Client: A lysine stands out among the hydrophobic side chains at this site on FliT, a flagellar protein from Bacillota.

The target is: MENEKVEYLINMINDMDIKDKLRLAICMSQSKWSGLIYNTKENYEKFDAMLKEVDEEYRTTLINFAKYKLVMFAMAKLMEMETTEQNKVALYLFNSIN

The starting minibinder is: MSPEVIAALLHFLLKNGFSDDDAVDIAEYFVKNPKDRIYSTDPEVIRKAVIKYLKKYNPSLLKILEQ

Predicted complex (target, then binder):
């Protein structure tokens, strides 16, 4: 039952490149993306809608945030998990960075 | 690099005030370059390795390690 949440996160981590894995590691040790980390489905949809309505001047800023998109979804999911589950994910993540 | 050394490196970088993006770039370098890998969690070993990296690839960031 609870291993399904851990397995879901492991699959997301497996799709991350090394930079995204390192970003996730930083986020897990520090809650630096609080607005989107406390994110509901609604807040994610607002961000995604903004990406679709970008004019040229705003686009570069949103492109930089878009490379964190997968990390932010992983963090939102981690915030729903118990500490023991979070520790299992963290152990997997740090072992996978190499 | 072992998970413990990776964690120690990230902790060192964040504690000293590197931005998340710079910390990621620095850590990625050490993960991807076996000849330069850090093999100790000792903050002084990590500091020396980071200084050597910054002198070569991003000297402007050295000021972050200067108190």

How do they meet?

Consultant: That lysine, target Lys19, forms salt bridges with Asp25 and Glu28 on the binder's second helix. The first helix lies against target Leu22, Ile26, Phe94 and Ile97. All structures and binding effects here are computed predictions, not laboratory measurements.

Client: Binder Glu28 also touches target Ile18, as does binder Lys32. What do Glu28Pro and Lys32Arg do together?

Consultant: They bring a large predicted loss, with no reliable placement on FliT. Proline removes the negative charge and probably distorts the helix, though the two changes cannot be judged separately.

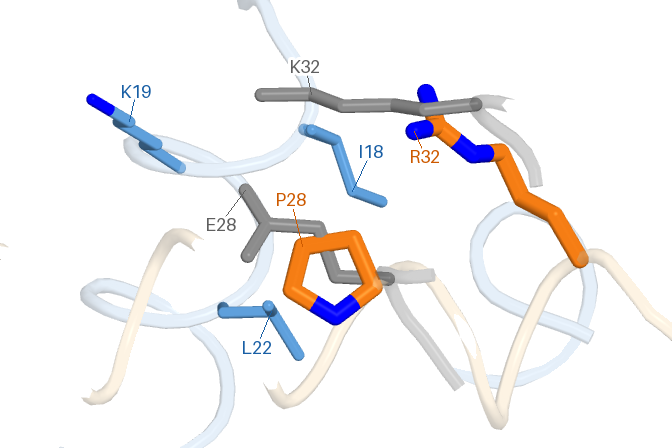
Glu28Pro and Lys32Arg, with old side chains gray, new ones orange, and target Ile18, Lys19 and Leu22 blue. In every panel, a dashed line is a polar contact in that particular model; a bond that most other predictions lack is treated as absent in the text.

Client: In the second helix, Ala27 rests on target Leu22. What about Ala27Gln?

Consultant: This mutant is a much poorer predicted binder. Its position is uncertain, but a long polar side chain may fit badly against leucine.

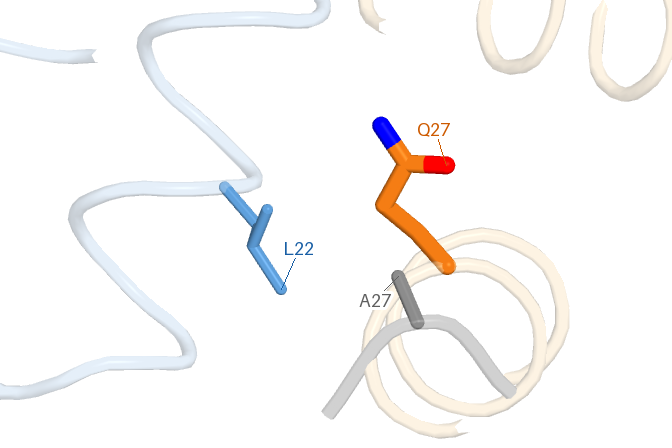
Ala27Gln beside target Leu22.

Client: And Val31Phe, one turn along, where valine touches target Ile18 and Ile97?

Consultant: It is predicted to bind more weakly. No clear arrangement emerges; the ring may be too bulky for that space.

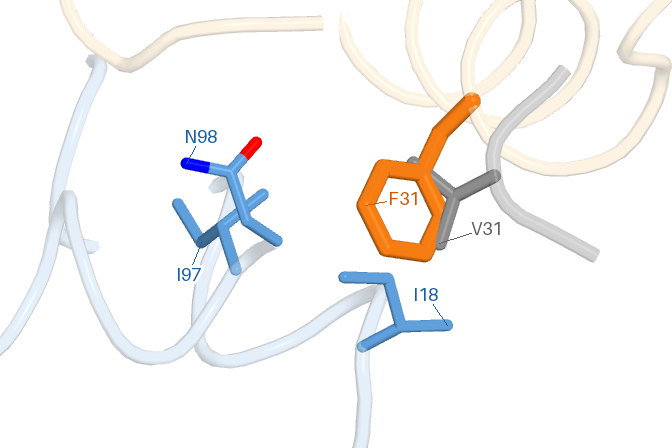
Val31Phe with target Ile18, Ile97 and Asn98.

Client: On the first helix, Leu10 contacts target Leu22 and Ile26. How does Leu10Tyr fare?

Consultant: It gives a predicted gain and becomes the best design so far. Tyrosine sits against target Ile26 and Phe65 and hydrogen-bonds to Asn64. The binder shifts, moving its Ile6 from target Phe94 and Ile97 onto Leu22 and Ile26. Both the ring's reach and the new seating may contribute.

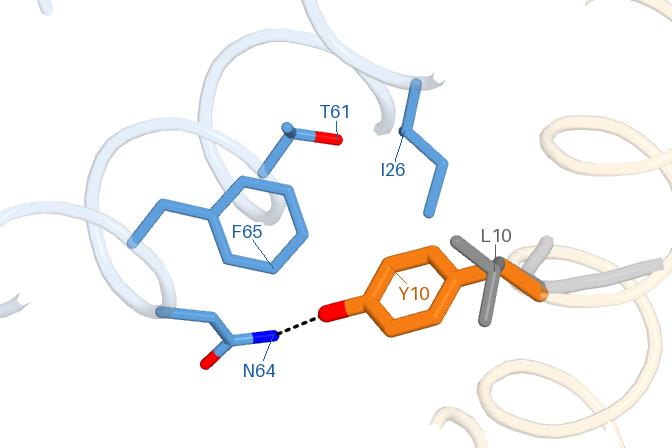
Leu10Tyr among target Ile26, Thr61, Asn64 and Phe65.

Client: In that design, second-helix Val24 leans on target Lys19. What happens with Val24Thr?

Consultant: The predicted loss is large, and the binder has no dependable position. Threonine is about valine's size, so its hydroxyl may be unwelcome against the lysine's hydrocarbon stem.

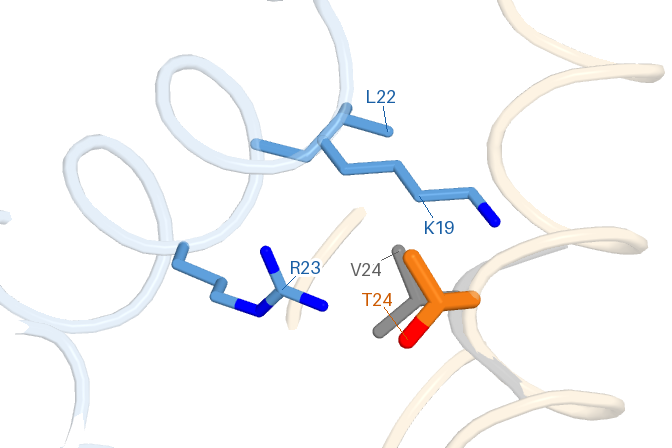
Val24Thr near target Lys19, Leu22 and Arg23.

Client: What if Tyr10Gln replaces the ring that meets target Ile26, Phe65 and Asn64?

Consultant: The mutant is predicted to bind far more weakly, with no trustworthy contacts to inspect. Glutamine can hydrogen-bond, but presumably cannot replace the broad aromatic surface.

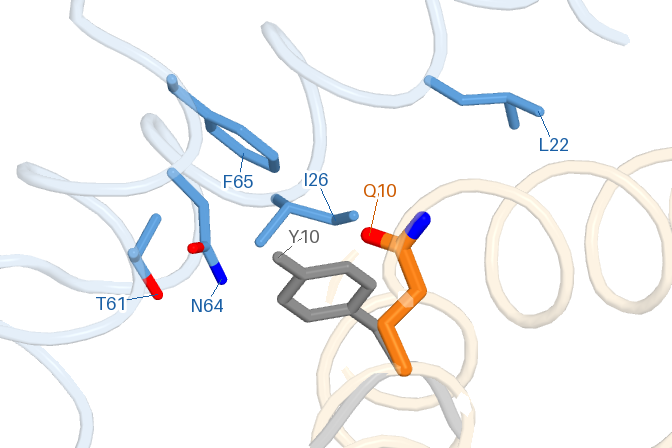
Tyr10Gln with target Ile26, Asn64 and Phe65.

Client: Asp20, on the second helix, touches target Asn64. What does Asp20Glu do?

Consultant: It makes a poorer predicted binder. Glutamate touches target Asn64 and Phe65, forms a salt bridge with Arg23 and hydrogen-bonds to Tyr68, while binder Lys15 loses its salt bridge to target Glu57. These contacts do not readily explain the result.

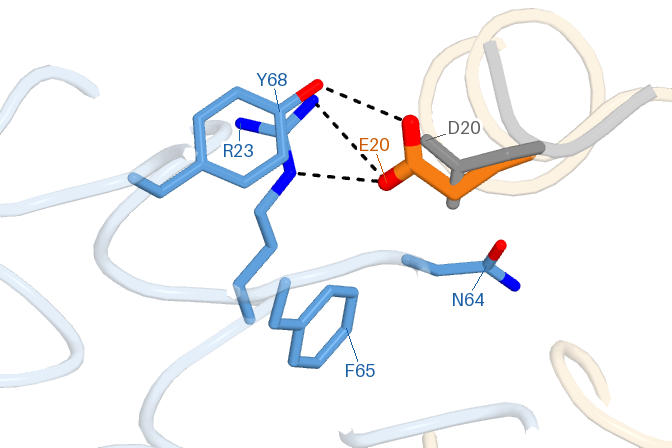
Asp20Glu among target Arg23, Asn64, Phe65 and Tyr68.

Client: Binder Ala27 now only grazes target Leu22, and Val31 meets target Ile97. How about Ala27Leu with Val31Tyr?

Consultant: The pair causes a large predicted loss and leaves the placement unresolved. Crowding is plausible, as with the earlier enlargements here, but either change could be responsible.

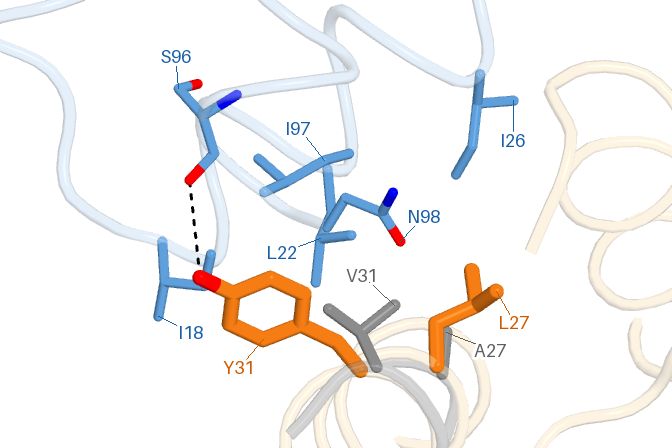
Ala27Leu and Val31Tyr with target Ile18, Leu22 and Ile97.

Client: Back at the aspartate touching target Asn64, what about Asp20Ser?

Consultant: This is a better predicted binder, so Ser20 joins Tyr10 in the best design so far. Serine keeps that contact, although the links from binder His11 to target Thr61 and binder Lys15 to target Glu57 disappear. A small, neutral residue may suit this spot, but no added contact accounts for it.

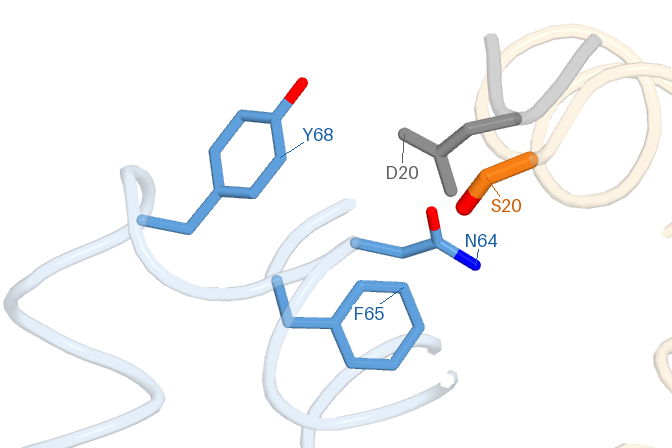
Asp20Ser beside target Asn64, Phe65 and Tyr68.

Client: Ala27Gly removes the methyl group that brushes target Leu22. What follows?

Consultant: Binding is predicted to be much weaker, and no convincing complex forms. Glycine may loosen the helix, whereas alanine supports it without taking up much room.

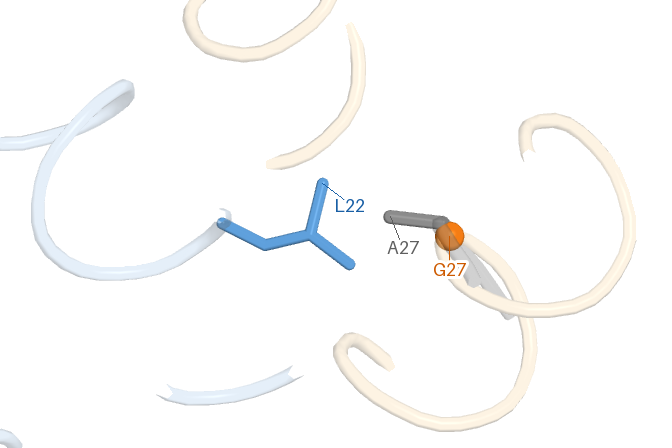
Ala27Gly next to target Leu22.

Client: First-helix Glu4 skims target Ser29, while Glu28 lies against target Ile18 and Lys19. What of Glu4Asp plus Glu28Lys?

Consultant: Together they make a far poorer predicted binder, without a settled position. The new lysine could repel target Lys19, though a contribution from Glu4Asp cannot be excluded.

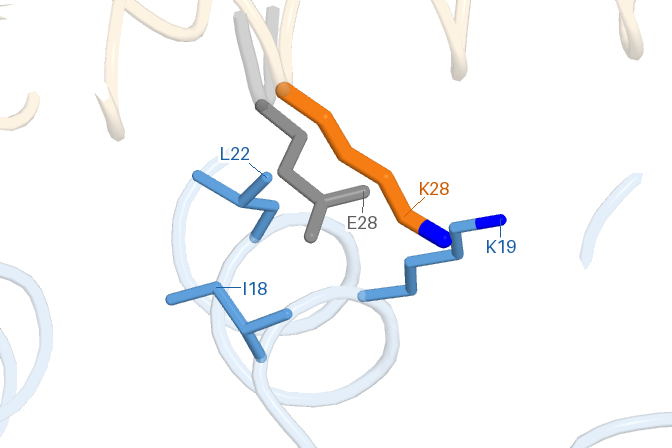
Glu28Lys with target Ile18, Lys19 and Leu22.

Client: How does Ile6Tyr turn out, where the first helix presses on target Leu22 and Ile26?

Consultant: It produces a large predicted loss. The new contacts are uncertain; tyrosine may be too large or too polar for this hydrophobic patch.

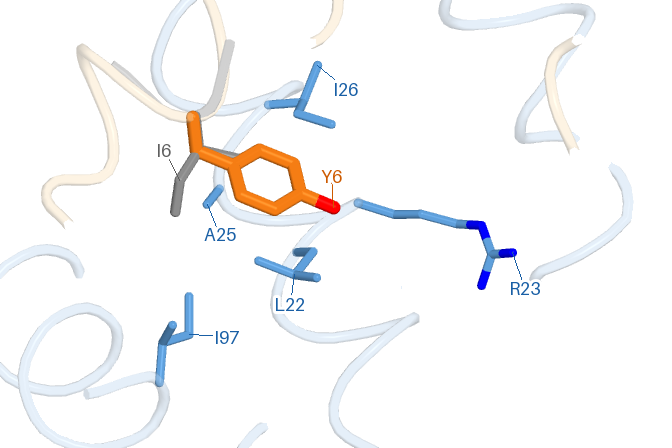
Ile6Tyr near target Leu22, Ala25 and Ile26.

Client: Early in that helix, Pro3 touches target Ala25 and Phe94. And Pro3Ala?

Consultant: The mutant is predicted to bind more tightly, and Ala3 is carried forward. Of those two contacts it keeps only Ala25, while binder Lys15 regains its salt bridge with target Glu57. Alanine perhaps lets the helix settle more comfortably.

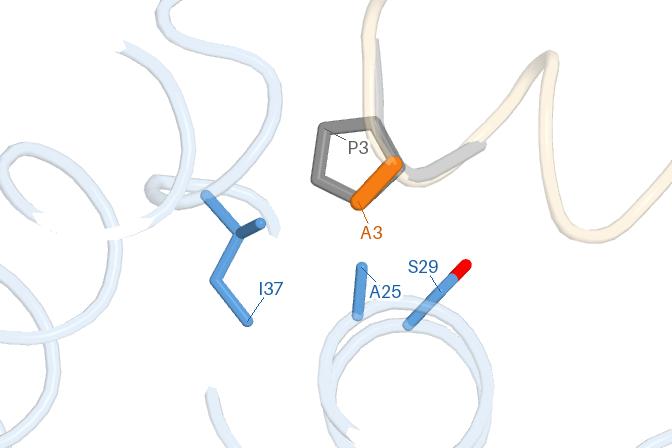
Pro3Ala with target Ala25, Ser29 and Ile37.

Client: First-helix His11 hydrogen-bonds to target Gln30 and touches Glu57; the binder's fourth-helix Lys63 has no lasting target contact. What do His11Ser and Lys63Pro do?

Consultant: They yield a predicted gain, and both enter the best design so far. Ser11 hydrogen-bonds to target Glu57, while Pro63 still has no steady partner. Binder Tyr10 loses its hydrogen bond to target Asn64, and binder Lys15 its salt bridge. The serine's bond may help, but neither change is tested alone.

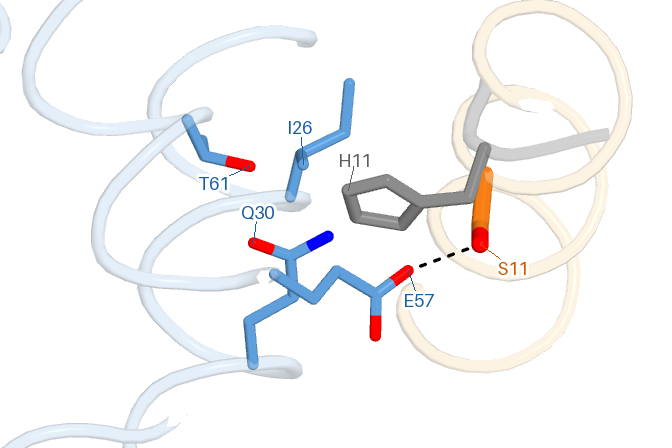
His11Ser among target Ile26, Gln30, Glu57 and Thr61.

Client: Binder Tyr10 still sits against target Ile26 and Phe65. What about Tyr10Phe?

Consultant: It is a much poorer predicted binder. Phenylalanine contacts target Leu22 and Ile26, as the original leucine does, and the binder shifts so that its Ala3 and Ile6 meet target Phe94. The hydroxyl seems to favor the seating that reaches Phe65, although no steady hydrogen bond explains why.

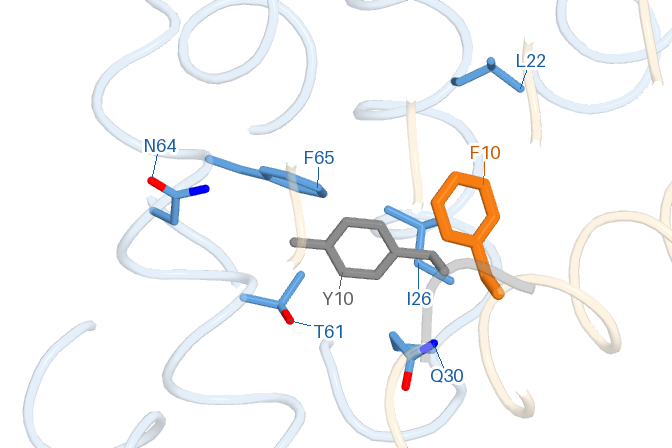
Tyr10Phe with target Leu22, Ile26, Asn64 and Phe65.

Client: Second-helix Asp21 forms a salt bridge with target Arg23 and a hydrogen bond with Tyr68. How does Asp21Tyr fare?

Consultant: It is predicted to bind far more weakly and cannot be placed reliably. The likely cause is removal of the carboxylate serving both partners.

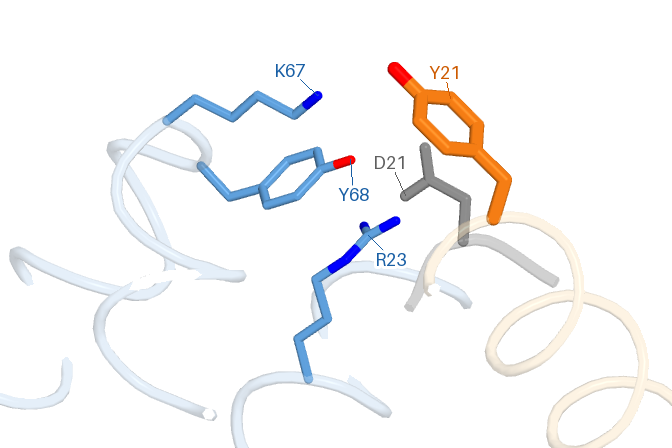
Asp21Tyr near target Arg23, Lys67 and Tyr68.

Client: Which design comes out best overall?

Consultant: The one carrying Pro3Ala, Leu10Tyr, His11Ser, Asp20Ser and Lys63Pro, a far better predicted binder than the start.

Its sequence is: MSAEVIAALYSFLLKNGFSSDDAVDIAEYFVKNPKDRIYSTDPEVIRKAVIKYLKKYNPSLLPILEQ

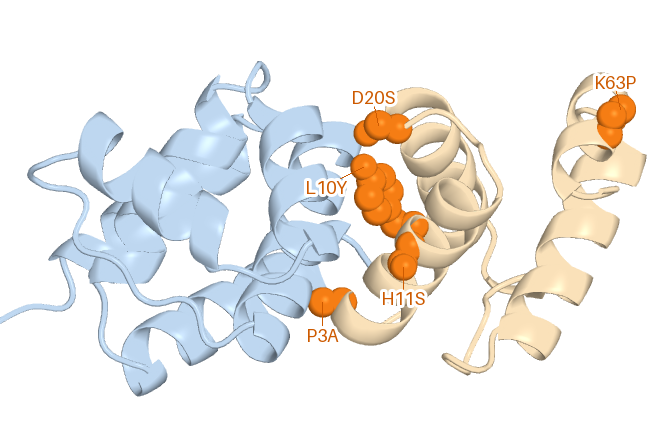
The final complex, with FliT pale blue, the binder pale orange and side chains that differ from the start as orange spheres.

Client: So what does FliT want from a binder?

Consultant: On the first helix, the predictions favor Ile6 against target Leu22 and Ile26, and Tyr10 against target Ile26 and Phe65, where leucine, glutamine and phenylalanine all fall short. Alanine suits position 3, while Ser11 is supported only together with Pro63.

On the second helix, they favor a small, neutral Ser20 and compact nonpolar residues at 24, 27 and 31. Acids face the target's positive charges: Asp21 at Arg23, and Asp25 and Glu28 at Lys19, although Asp25 is never varied and Glu28 changes only in pairs.

They argue against extra bulk at binder positions 6, 27 and 31, a hydroxyl at 24, glycine at 27, tyrosine in place of the acid at 21, and probably proline or a positive charge at 28.